# Side-chain changes in a nanobody against a Leptospira weilii protein

The target is the Immunity protein 35 domain-containing protein of Leptospira weilii.

Target sequence: MDLIAATEVAKQFIARQNTHDLALNGIPLEHGHVFSFNYNSAKYLSTNKFSDMLVGHGPCLIDKSTEEVIEYGSAFSVEHAVQDYCLKMGYIKTNPT

Starting nanobody (numbered sequentially along the chain): DVQLVESGGGLVQPGGSLRLSCAASGDTSRIKVVGWYRQAPGKQRELVATITSDGDTDYADSVKGRFTISRDNAKNTVYLQMNSLRPEDTAVYYCNANARLSLIWFQQYWGQGTLVTVSS

Folding the sequences together gives this model.
Amino acid sequence: MDLIAATEVAKQFIARQNTHDLALNGIPLEHGHVFSFNYNSAKYLSTNKFSDMLVGHGPCLIDKSTEEVIEYGSAFSVEHAVQDYCLKMGYIKTNPT
Amino acid sequence: DVQLVESGGGLVQPGGSLRLSCAASGDTSRIKVVGWYRQAPGKQRELVATITSDGDTDYADSVKGRFTISRDNAKNTVYLQMNSLRPEDTAVYYCNANARLSLIWFQQYWGQGTLVTVSS
């Protein structure tokens, strides 16, 4: 899966939500086994006001091998979400203590 | 595409003033909001002030009453007037713009930053 395919997956994902005027914030970013993308309300992306932000949204991942979207909560950074997912899938290993 | 260039940083004494400029070039017609962010050493980047294409402004609590964001549409330039500067305002200041490229697509643009040092 390349960046063009990942971008199309992200566009289709937000189109299926169809609950608010949603928009992608930038192009997907590659992190080895996954891409990440972010979205929010178009209003928030136009104003940067906290009151316009969709609550509970966090980073989204796209698995390059399964092509599935995985949503993370607002408590996760992109880096933490990538690490958490890739550890759970066995794509990476934890460092020994 | 949009290019942002910050200027106006420098060394200033506590209580002094500086005016930062963010000159935008390229396809600026789709910009919805411009913001000033700052990052002090060892800290996360934080939002300082925003101005929307409609002229609506907002400020972080730490700078309210001291900083003023404004825009000159003829020059495609956003300003940050910083008054009553304190040592804790020392940071690299970044200009950011969010542009709506399509119905479902926004793109952020960042400048390279300008250093502000507030020190005796």
């Amino acid at each position: 899966m390349d960046l063009i395919a990942a971008t199309e997956v992200a566009k289709q994902f937000i189109a299926r939500q169809n609950t608010h005027d949603l928009a992608l914030n930038g192009i997907p970013l590659e992190h080895g086994h996954v891409f990440s993308f972010n979205y929010n309300s178009a209003k928030y992306l136009s104003t940067n006001k906290f009151s316009d932000m969709l609550v509970g949204h966090g980073p989204c991942l796209i698995d390059k091998s399964t092509e599935e979207v995985i949503e993370y909560g607002s408590a996760f950074s992109v880096e933490h979400a990538v690490q958490d997912y890739c550890l759970k899938m066995g794509y990476i290993k934890t460092n020994p203590t | 595409d949009v290019q942002l260039v910050e200027s106006g940083g420098g060394l200033v004494q506590p209580g002094g003033s500086l005016r930062l400029s963010c000159a935008a070039s390229g396809d600026t017609s789709r910009i919805k909001v411009v913001g000033w962010y700052r990052q002090a050493p060892g800290k996360q980047r934080e939002l300082v002030a925003t101005i929307t294409s409609d002229g609506d402004t907002d400020y972080a609590d730490s700078v309210k009453g001291r900083f003023t964001i404004s825009r000159d549409n003829a020059k495609n330039t956003v300003y940050l007037q910083m008054n009553s500067l304190r040592p804790e305002d020392t940071a690299v200041y970044y200009c950011n713009a969010n542009a709506r490229l399509s119905l479902i697509w926004f793109q952020q643009y960042w400048g390279q930053g300008t250093l502000v040092t507030v020190s005796s």

All structures and binding effects here are computed by a structure prediction model, not measured.

Mutant 1. The mutation is Asn98 to His, in the nanobody's CDR3. Asn98 hydrogen-bonds to the backbone of Leu45, in a target helix. In a word, the predicted result is worse, and by a large margin. The model finds no reliable way to dock the mutant. Histidine can form hydrogen bonds, but its rigid ring may not suit the geometry here. The starting design remains the current lead.

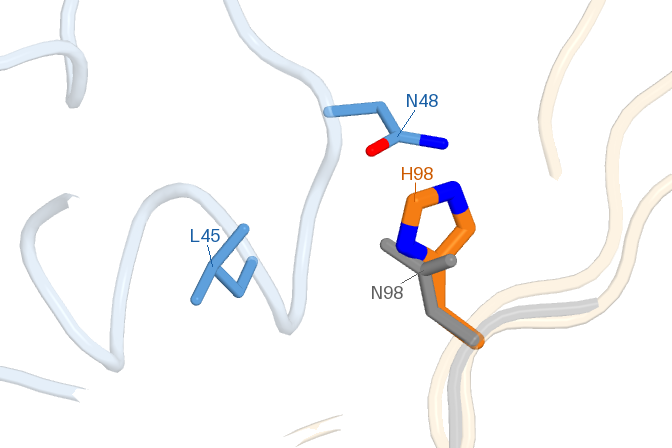
Asn98 to His, overlaid on the earlier pose near target Leu45 and Asn48, with the old side chain gray, the new one orange and target residues blue. In every panel, a dashed line is a polar contact in that particular model; only those that persist from model to model count as bonds in the text.

Mutant 2. The mutation is Ile104 to Val, in CDR3. Ile104 rests against target Lys11 and Ile14, and its backbone pairs with that of Leu24, in a target strand. From what the model says, the change likely has little effect on binding. Valine keeps these contacts, so the extra carbon of isoleucine seems dispensable. The mutation is not kept.

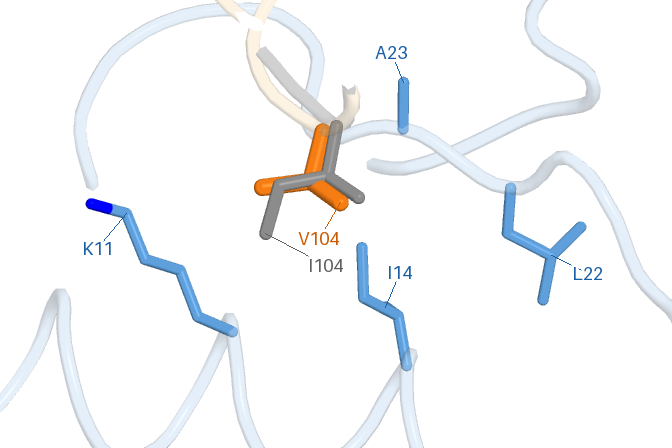
Ile104 to Val, with target Lys11, Ile14, Leu22 and Ala23.

Mutant 3. The mutation is Phe106 to Tyr, also in CDR3. The ring lies against target Ala23, Ala42, Leu45 and Ser46, while the backbone hydrogen-bonds to the backbone of Leu24 and Gly26. The predicted effect on binding is negative. Tyrosine retains all this and adds hydrogen bonds to Ser46 and the Ala42 backbone, so the contacts do not explain the decline. Phe106 stays.

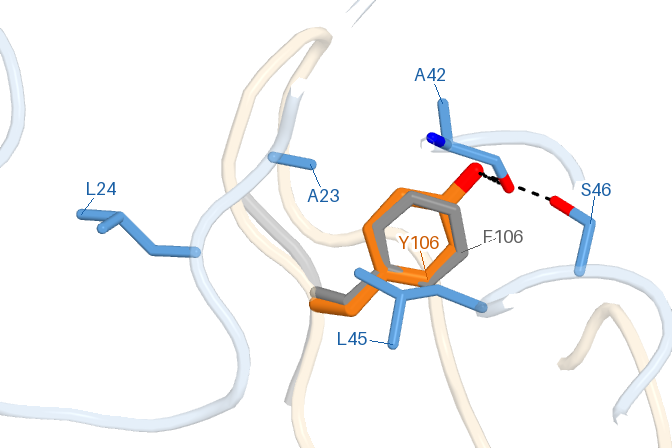
Phe106 to Tyr, with target Ala23, Leu24, Ala42, Leu45 and Ser46.

Mutant 4. Here we take Asn98 to Arg, replacing the side chain that bonds to the target's Leu45 backbone. Binding is predicted to improve. Arginine preserves that bond, packs against Leu45 and hydrogen-bonds to target Asn48, which also gains a bond from nanobody Tyr37. A long, flexible hydrogen-bond donor can probably reach partners that asparagine and histidine cannot. This mutant becomes the current lead.

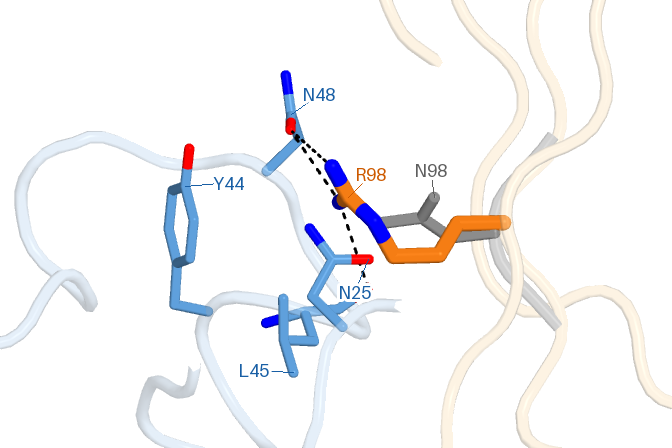
Asn98 to Arg, with target Asn25, Tyr44, Leu45 and Asn48.

Mutant 5. The mutations are Lys32 to Thr, in CDR1, and Phe106 to Val. Lys32 touches target Ser46, and Phe106 bridges the Ala23 strand and the helix carrying Ala42, Leu45 and Ser46. Summed up, the prediction is much worse. No dependable complex emerges. Valine may be too small to replace the ring, but we cannot separate the two mutations, and both are dropped.

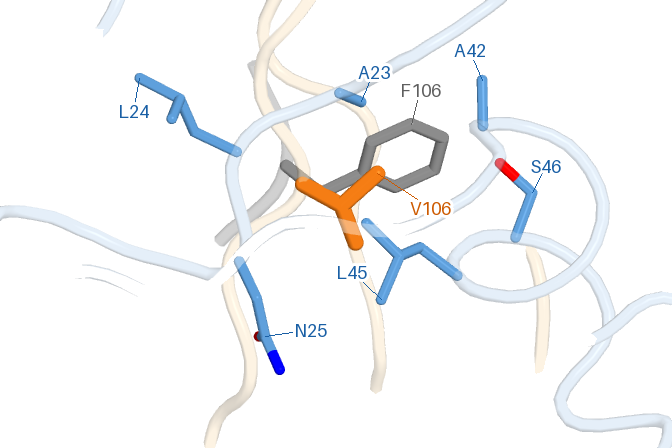
Phe106 to Val, with target Ala23, Leu24, Asn25, Ala42, Leu45 and Ser46.

Mutant 6. The mutation is Gln108 to Pro, late in CDR3, where glutamine only grazes target Asn25. According to the model, it likely enhances binding. Proline settles against Gly26, in the loop following the target strand. Its ring also restricts the backbone, which may help hold CDR3 in its binding shape. The current lead now carries Arg98 and Pro108.

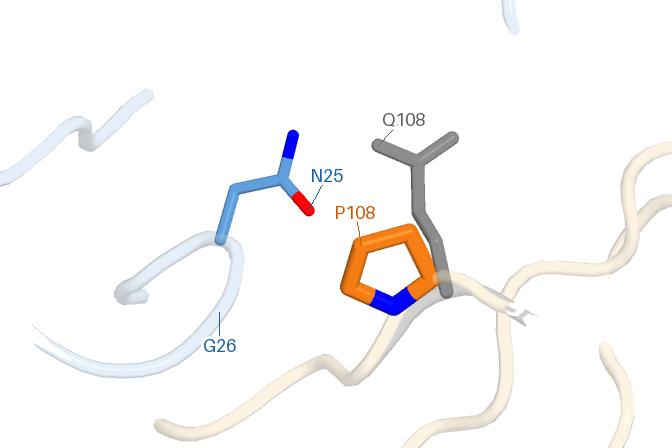
Gln108 to Pro, with target Asn25 and Gly26.

Mutant 7. The mutation is Arg98 to Leu. Arg98 lies against target Leu45 and hydrogen-bonds to its backbone and to Asn48. The computed effect on binding is strongly negative. The model cannot place the nanobody with confidence. Leucine has no side-chain donor, and together with the histidine result this suggests that the position needs a donor of suitable shape. Arg98 stays.

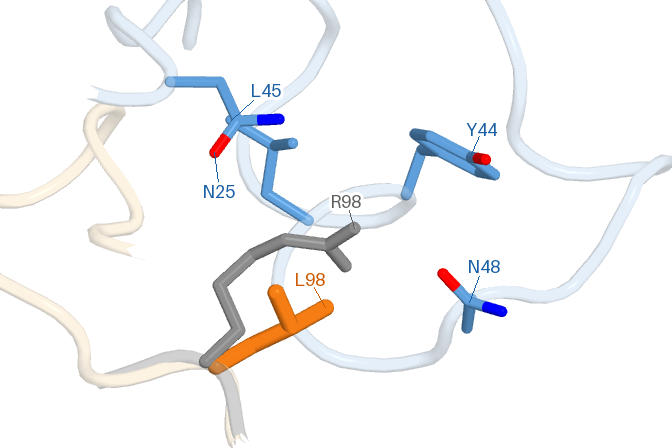
Arg98 to Leu, overlaid on the earlier pose, with target Asn25, Tyr44, Leu45 and Asn48.

Mutant 8. The mutations are Trp105 to Phe and Gln107 to Glu, both in CDR3. Trp105 covers target Thr7, Lys11, Leu24, Gly26 and Ile27, whereas Gln107 merely brushes Gly26 and Ile27. Binding is predicted to hold. Phenylalanine keeps Leu24, Gly26 and Ile27 but loses Thr7 and Lys11, and glutamate remains peripheral. Tryptophan's full reach therefore seems unnecessary, although the mutations could offset each other. Neither is kept.

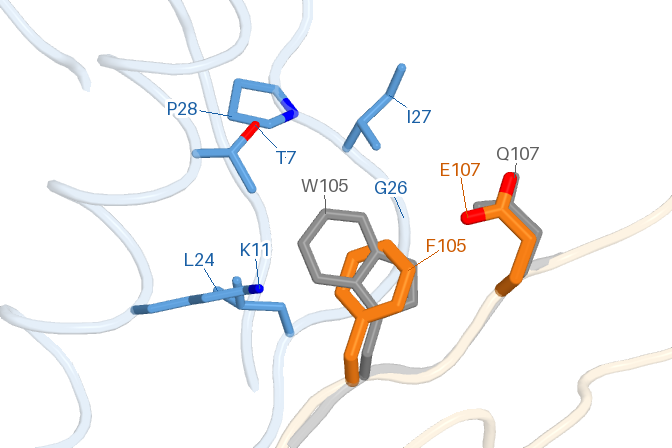
Trp105 to Phe and Gln107 to Glu, with target Thr7, Lys11, Leu24, Gly26, Ile27 and Pro28.

Mutant 9. We return to Phe106 to Tyr, now alongside Arg98 and Pro108. The phenylalanine still sits among target Ala23, Ala42, Leu45 and Ser46. The one-word summary of the prediction is neutral. The hydroxyl again bonds to Ser46 and the Ala42 backbone, while nanobody Thr52 loses contact with target Thr47. In neither background do the added bonds bring a gain, perhaps because burying a hydroxyl costs as much as it returns, or more. Phe106 stays.

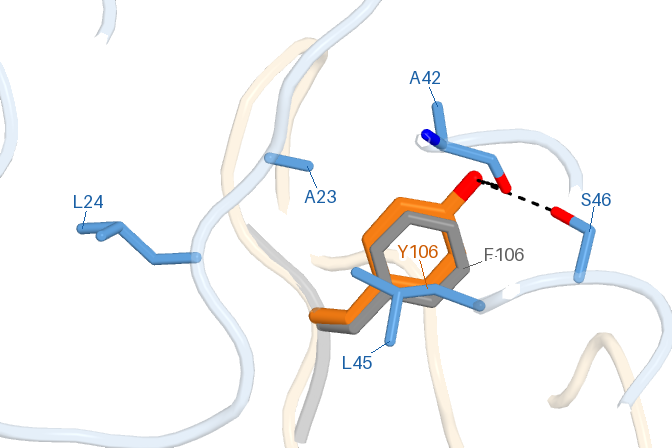
Phe106 to Tyr, with target Ala23, Leu24, Ala42, Leu45 and Ser46.

Mutant 10. The mutations are Lys32 to Gln and, in CDR2, Thr50 to Ser. Lys32 contacts target Ser46, and Thr50 contacts target Asn48. The model suggests that the pair leaves binding about the same. Each replacement keeps its partner, so neither the lysine's charge nor the threonine's methyl group appears essential. The current lead is unchanged.

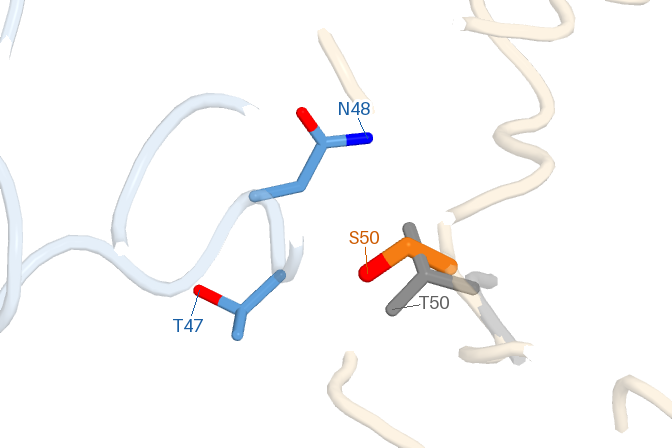
Thr50 to Ser, with target Thr47 and Asn48.

Mutant 11. The mutation is Ile104 to Leu. In the current lead, Ile104 touches target Lys11 and pairs with the Leu24 backbone. The expected effect on binding is neutral. Leucine keeps both and reaches Ile14, while nanobody Trp105 loses target Thr7. Valine, isoleucine and leucine all serve, plausibly because each supplies aliphatic packing over the same backbone bond. Ile104 stays.

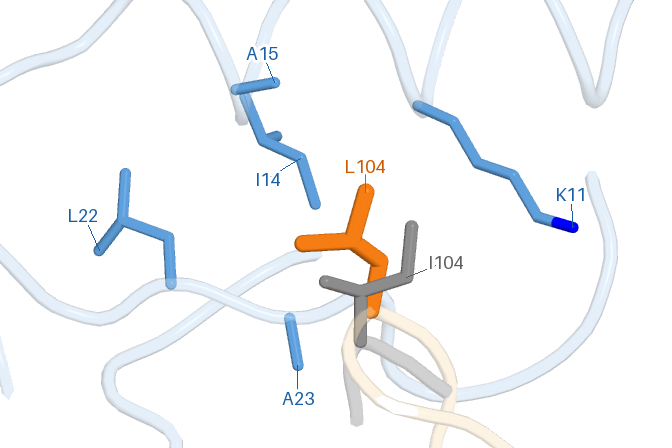
Ile104 to Leu, with target Lys11, Ile14, Ala15, Leu22 and Ala23.

Mutant 12. Next is Trp105 to Gln, replacing the ring that spreads from target Thr7 and Lys11 to Leu24, Gly26 and Ile27. Predicted binding worsens sharply. The model yields no trustworthy docking. Since phenylalanine is tolerated in mutant 8, the likely problem is placing a polar amide against the nonpolar Leu24 and Ile27. The mutation is discarded.

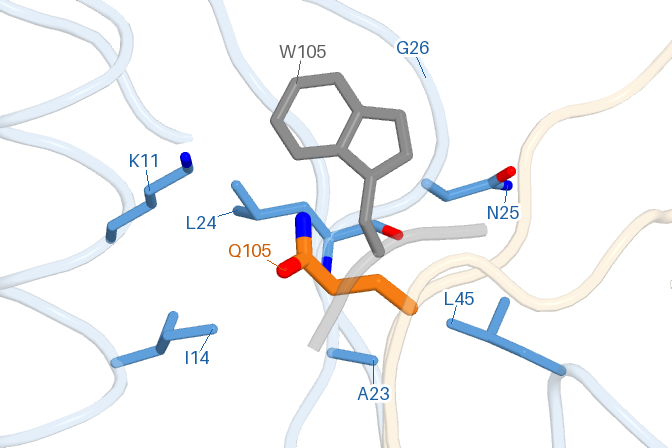
Trp105 to Gln, overlaid on the earlier pose, with target Lys11, Ile14, Ala23, Leu24, Asn25, Gly26 and Leu45.

Mutant 13. The mutation is Phe106 to Thr, at the residue wedged between the target's Ala23 strand and Leu45 helix. Put briefly, the prediction is far worse. The nanobody has no well-defined placement. This single mutation shows how much position 106 matters: a short, branched side chain probably leaves empty the space that phenylalanine or tyrosine fills. Phe106 stays.

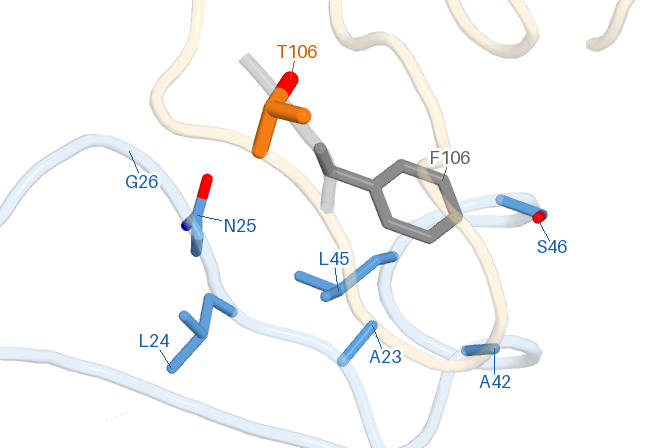
Phe106 to Thr, overlaid on the earlier pose, with target Ala23 through Gly26, Ala42, Leu45 and Ser46.

Mutant 14. The mutations are Leu103 to Gly and Phe106 to Val, both in CDR3. Leu103 skims target Leu22 and Ala23, while Phe106 packs against Ala23, Ala42, Leu45 and Ser46. From what the model says, the pair likely diminishes binding greatly. Again no convincing complex forms. Loss of the ring would fit mutants 5 and 13, but glycine may also loosen the loop, and valine is not tested alone. Neither is kept.

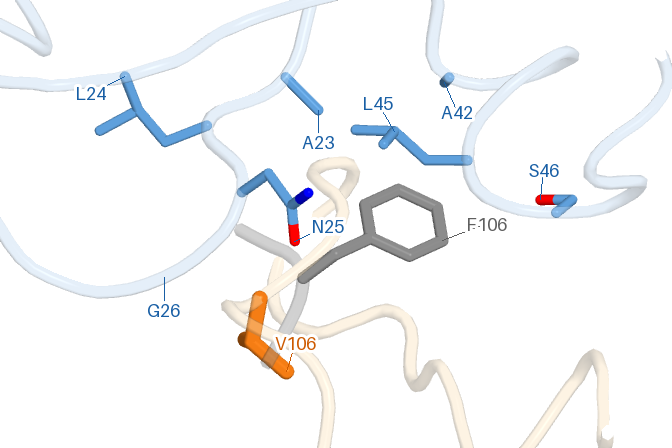
Phe106 to Val, overlaid on the earlier pose, with target Ala23 through Gly26, Ala42, Leu45 and Ser46.

Mutant 15. The mutation is Val33 to Pro, in CDR1, where valine leans on target Ser46. The modelled effect on binding is strongly negative. Proline makes no consistent contact, and nanobody Lys32 and Thr52 lose target Ser46 and Thr47. Instead, nanobody Gln44 meets target Ser77, and nanobody Leu47 and Asp58 meet target Phe50, indicating a shifted pose. Proline may distort the backbone at this position. Val33 stays.

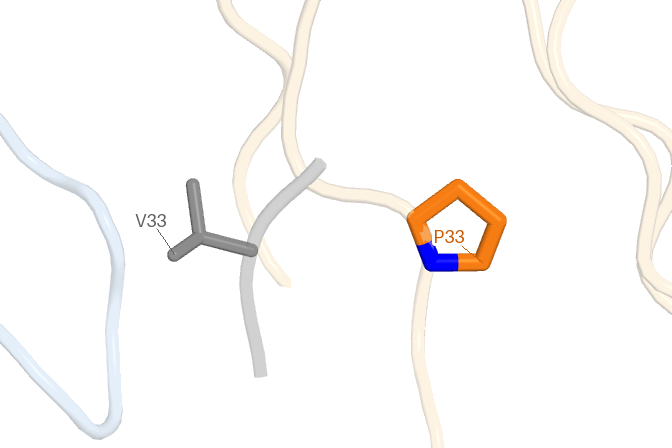
Val33 to Pro, with the earlier nanobody overlaid on the new pose and no target residue near enough to draw.

Mutant 16. Consider Lys32 to Arg, at the CDR1 residue that rests on target Ser46. Binding is expected to hold steady. Arginine makes the same contact and adds none. As with glutamine in mutant 10, a long polar side chain seems sufficient here. The current lead keeps Lys32.

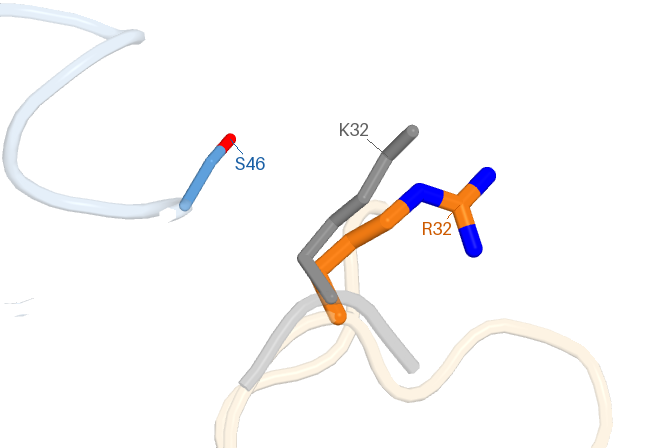
Lys32 to Arg, with target Ser46.

Mutant 17. The mutations are Thr52 to Arg, in CDR2, and Trp105 to Leu. Thr52 touches target Thr47, and Trp105 covers Thr7, Lys11, Leu24, Gly26 and Ile27. In a word, the prediction is better. Arg52 hydrogen-bonds to the Thr47 backbone and packs against Thr47 and Lys49, despite sharing the lysine's positive charge. Leu105 retains Leu24, Gly26 and Ile27. The new bond may outweigh the repulsion, or leucine may fit more neatly, so we cannot credit either alone. Both enter the current lead.

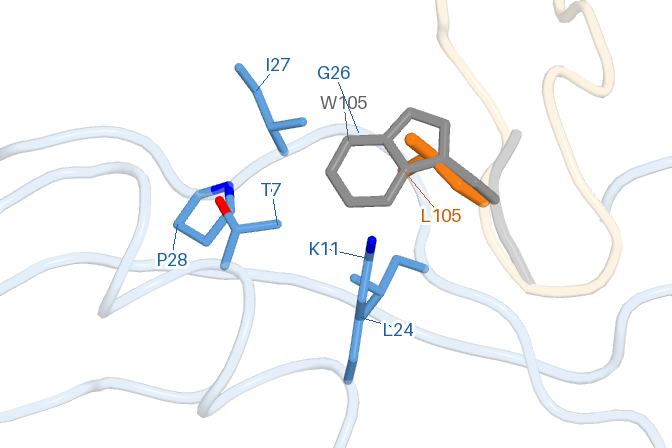
Trp105 to Leu, with target Thr7, Lys11, Leu24, Gly26, Ile27 and Pro28.

Mutant 18. The mutation is Thr50 to Ser, this time alone, at the CDR2 residue lying against target Asn48. The model indicates that it likely makes little difference to binding. Serine exchanges the packing contact for a hydrogen bond to Asn48, apparently an even trade. Thr50 stays.

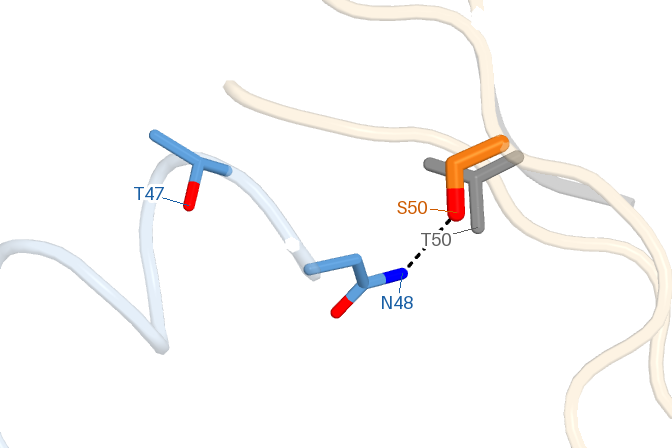
Thr50 to Ser, with target Thr47 and Asn48.

Mutant 19. The mutation is Leu105 to Ala. Leu105 sits against target Leu24, Gly26 and Ile27. The predicted effect on binding is negative. Alanine only grazes Ala23 and Leu24, and the salt bridge from nanobody Asp56 to target Lys49 disappears. A methyl group is probably too small to cover the patch that leucine, phenylalanine and tryptophan all reach. Leu105 stays.

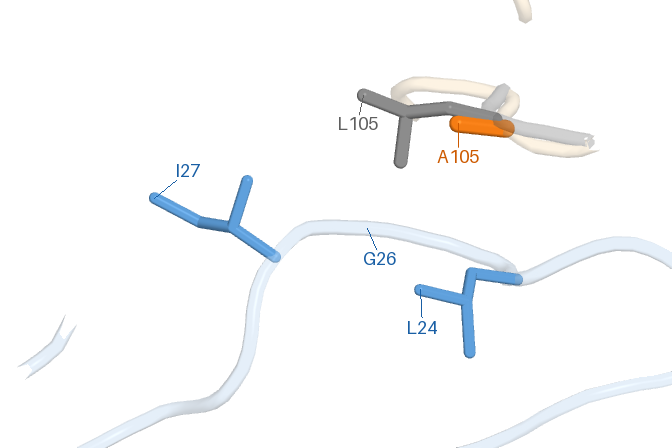
Leu105 to Ala, with target Leu24, Gly26 and Ile27.

The best design is mutant 17, which carries Thr52 to Arg, Asn98 to Arg, Trp105 to Leu and Gln108 to Pro. Its predicted binding is far better than that of the starting nanobody, and its interface is modelled with confidence.

Final sequence: DVQLVESGGGLVQPGGSLRLSCAASGDTSRIKVVGWYRQAPGKQRELVATIRSDGDTDYADSVKGRFTISRDNAKNTVYLQMNSLRPEDTAVYYCNARARLSLILFQPYWGQGTLVTVSS

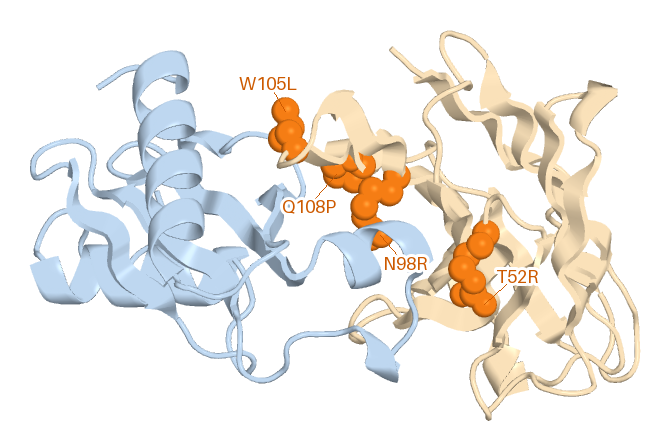
The final complex, with the target pale blue, the nanobody pale orange and the side chains that differ from the start as orange spheres.

What does this target want from a binder? The predictions favor a CDR3 whose backbone, at positions 104 and 106, pairs with target Leu24 and Gly26. Position 106 needs an aromatic ring among target Ala23, Ala42, Leu45 and Ser46, and tyrosine offers no advantage over phenylalanine. Position 105 needs a hydrophobic side chain of about leucine's size or larger against target Leu24 and Ile27, while 104 accepts valine, isoleucine or leucine. Proline is favored at 108, beside target Asn25 and Gly26.

The polar side of the interface favors arginine at nanobody position 98, which in the final model hydrogen-bonds to target Asn25, Asn48 and the Leu45 backbone. Nearby, nanobody Val33 rests on target Ser46, Thr47 and Asn48, and Asp56 pairs with target Lys49. Arg52 bonds to the target's Thr47 backbone, though it is favored only as tested, together with Leu105. Nanobody positions 32 and 50 tolerate conservative polar changes. The predictions argue against histidine or leucine at 98, glutamine or alanine at 105, small branched residues at 106, and proline at 33.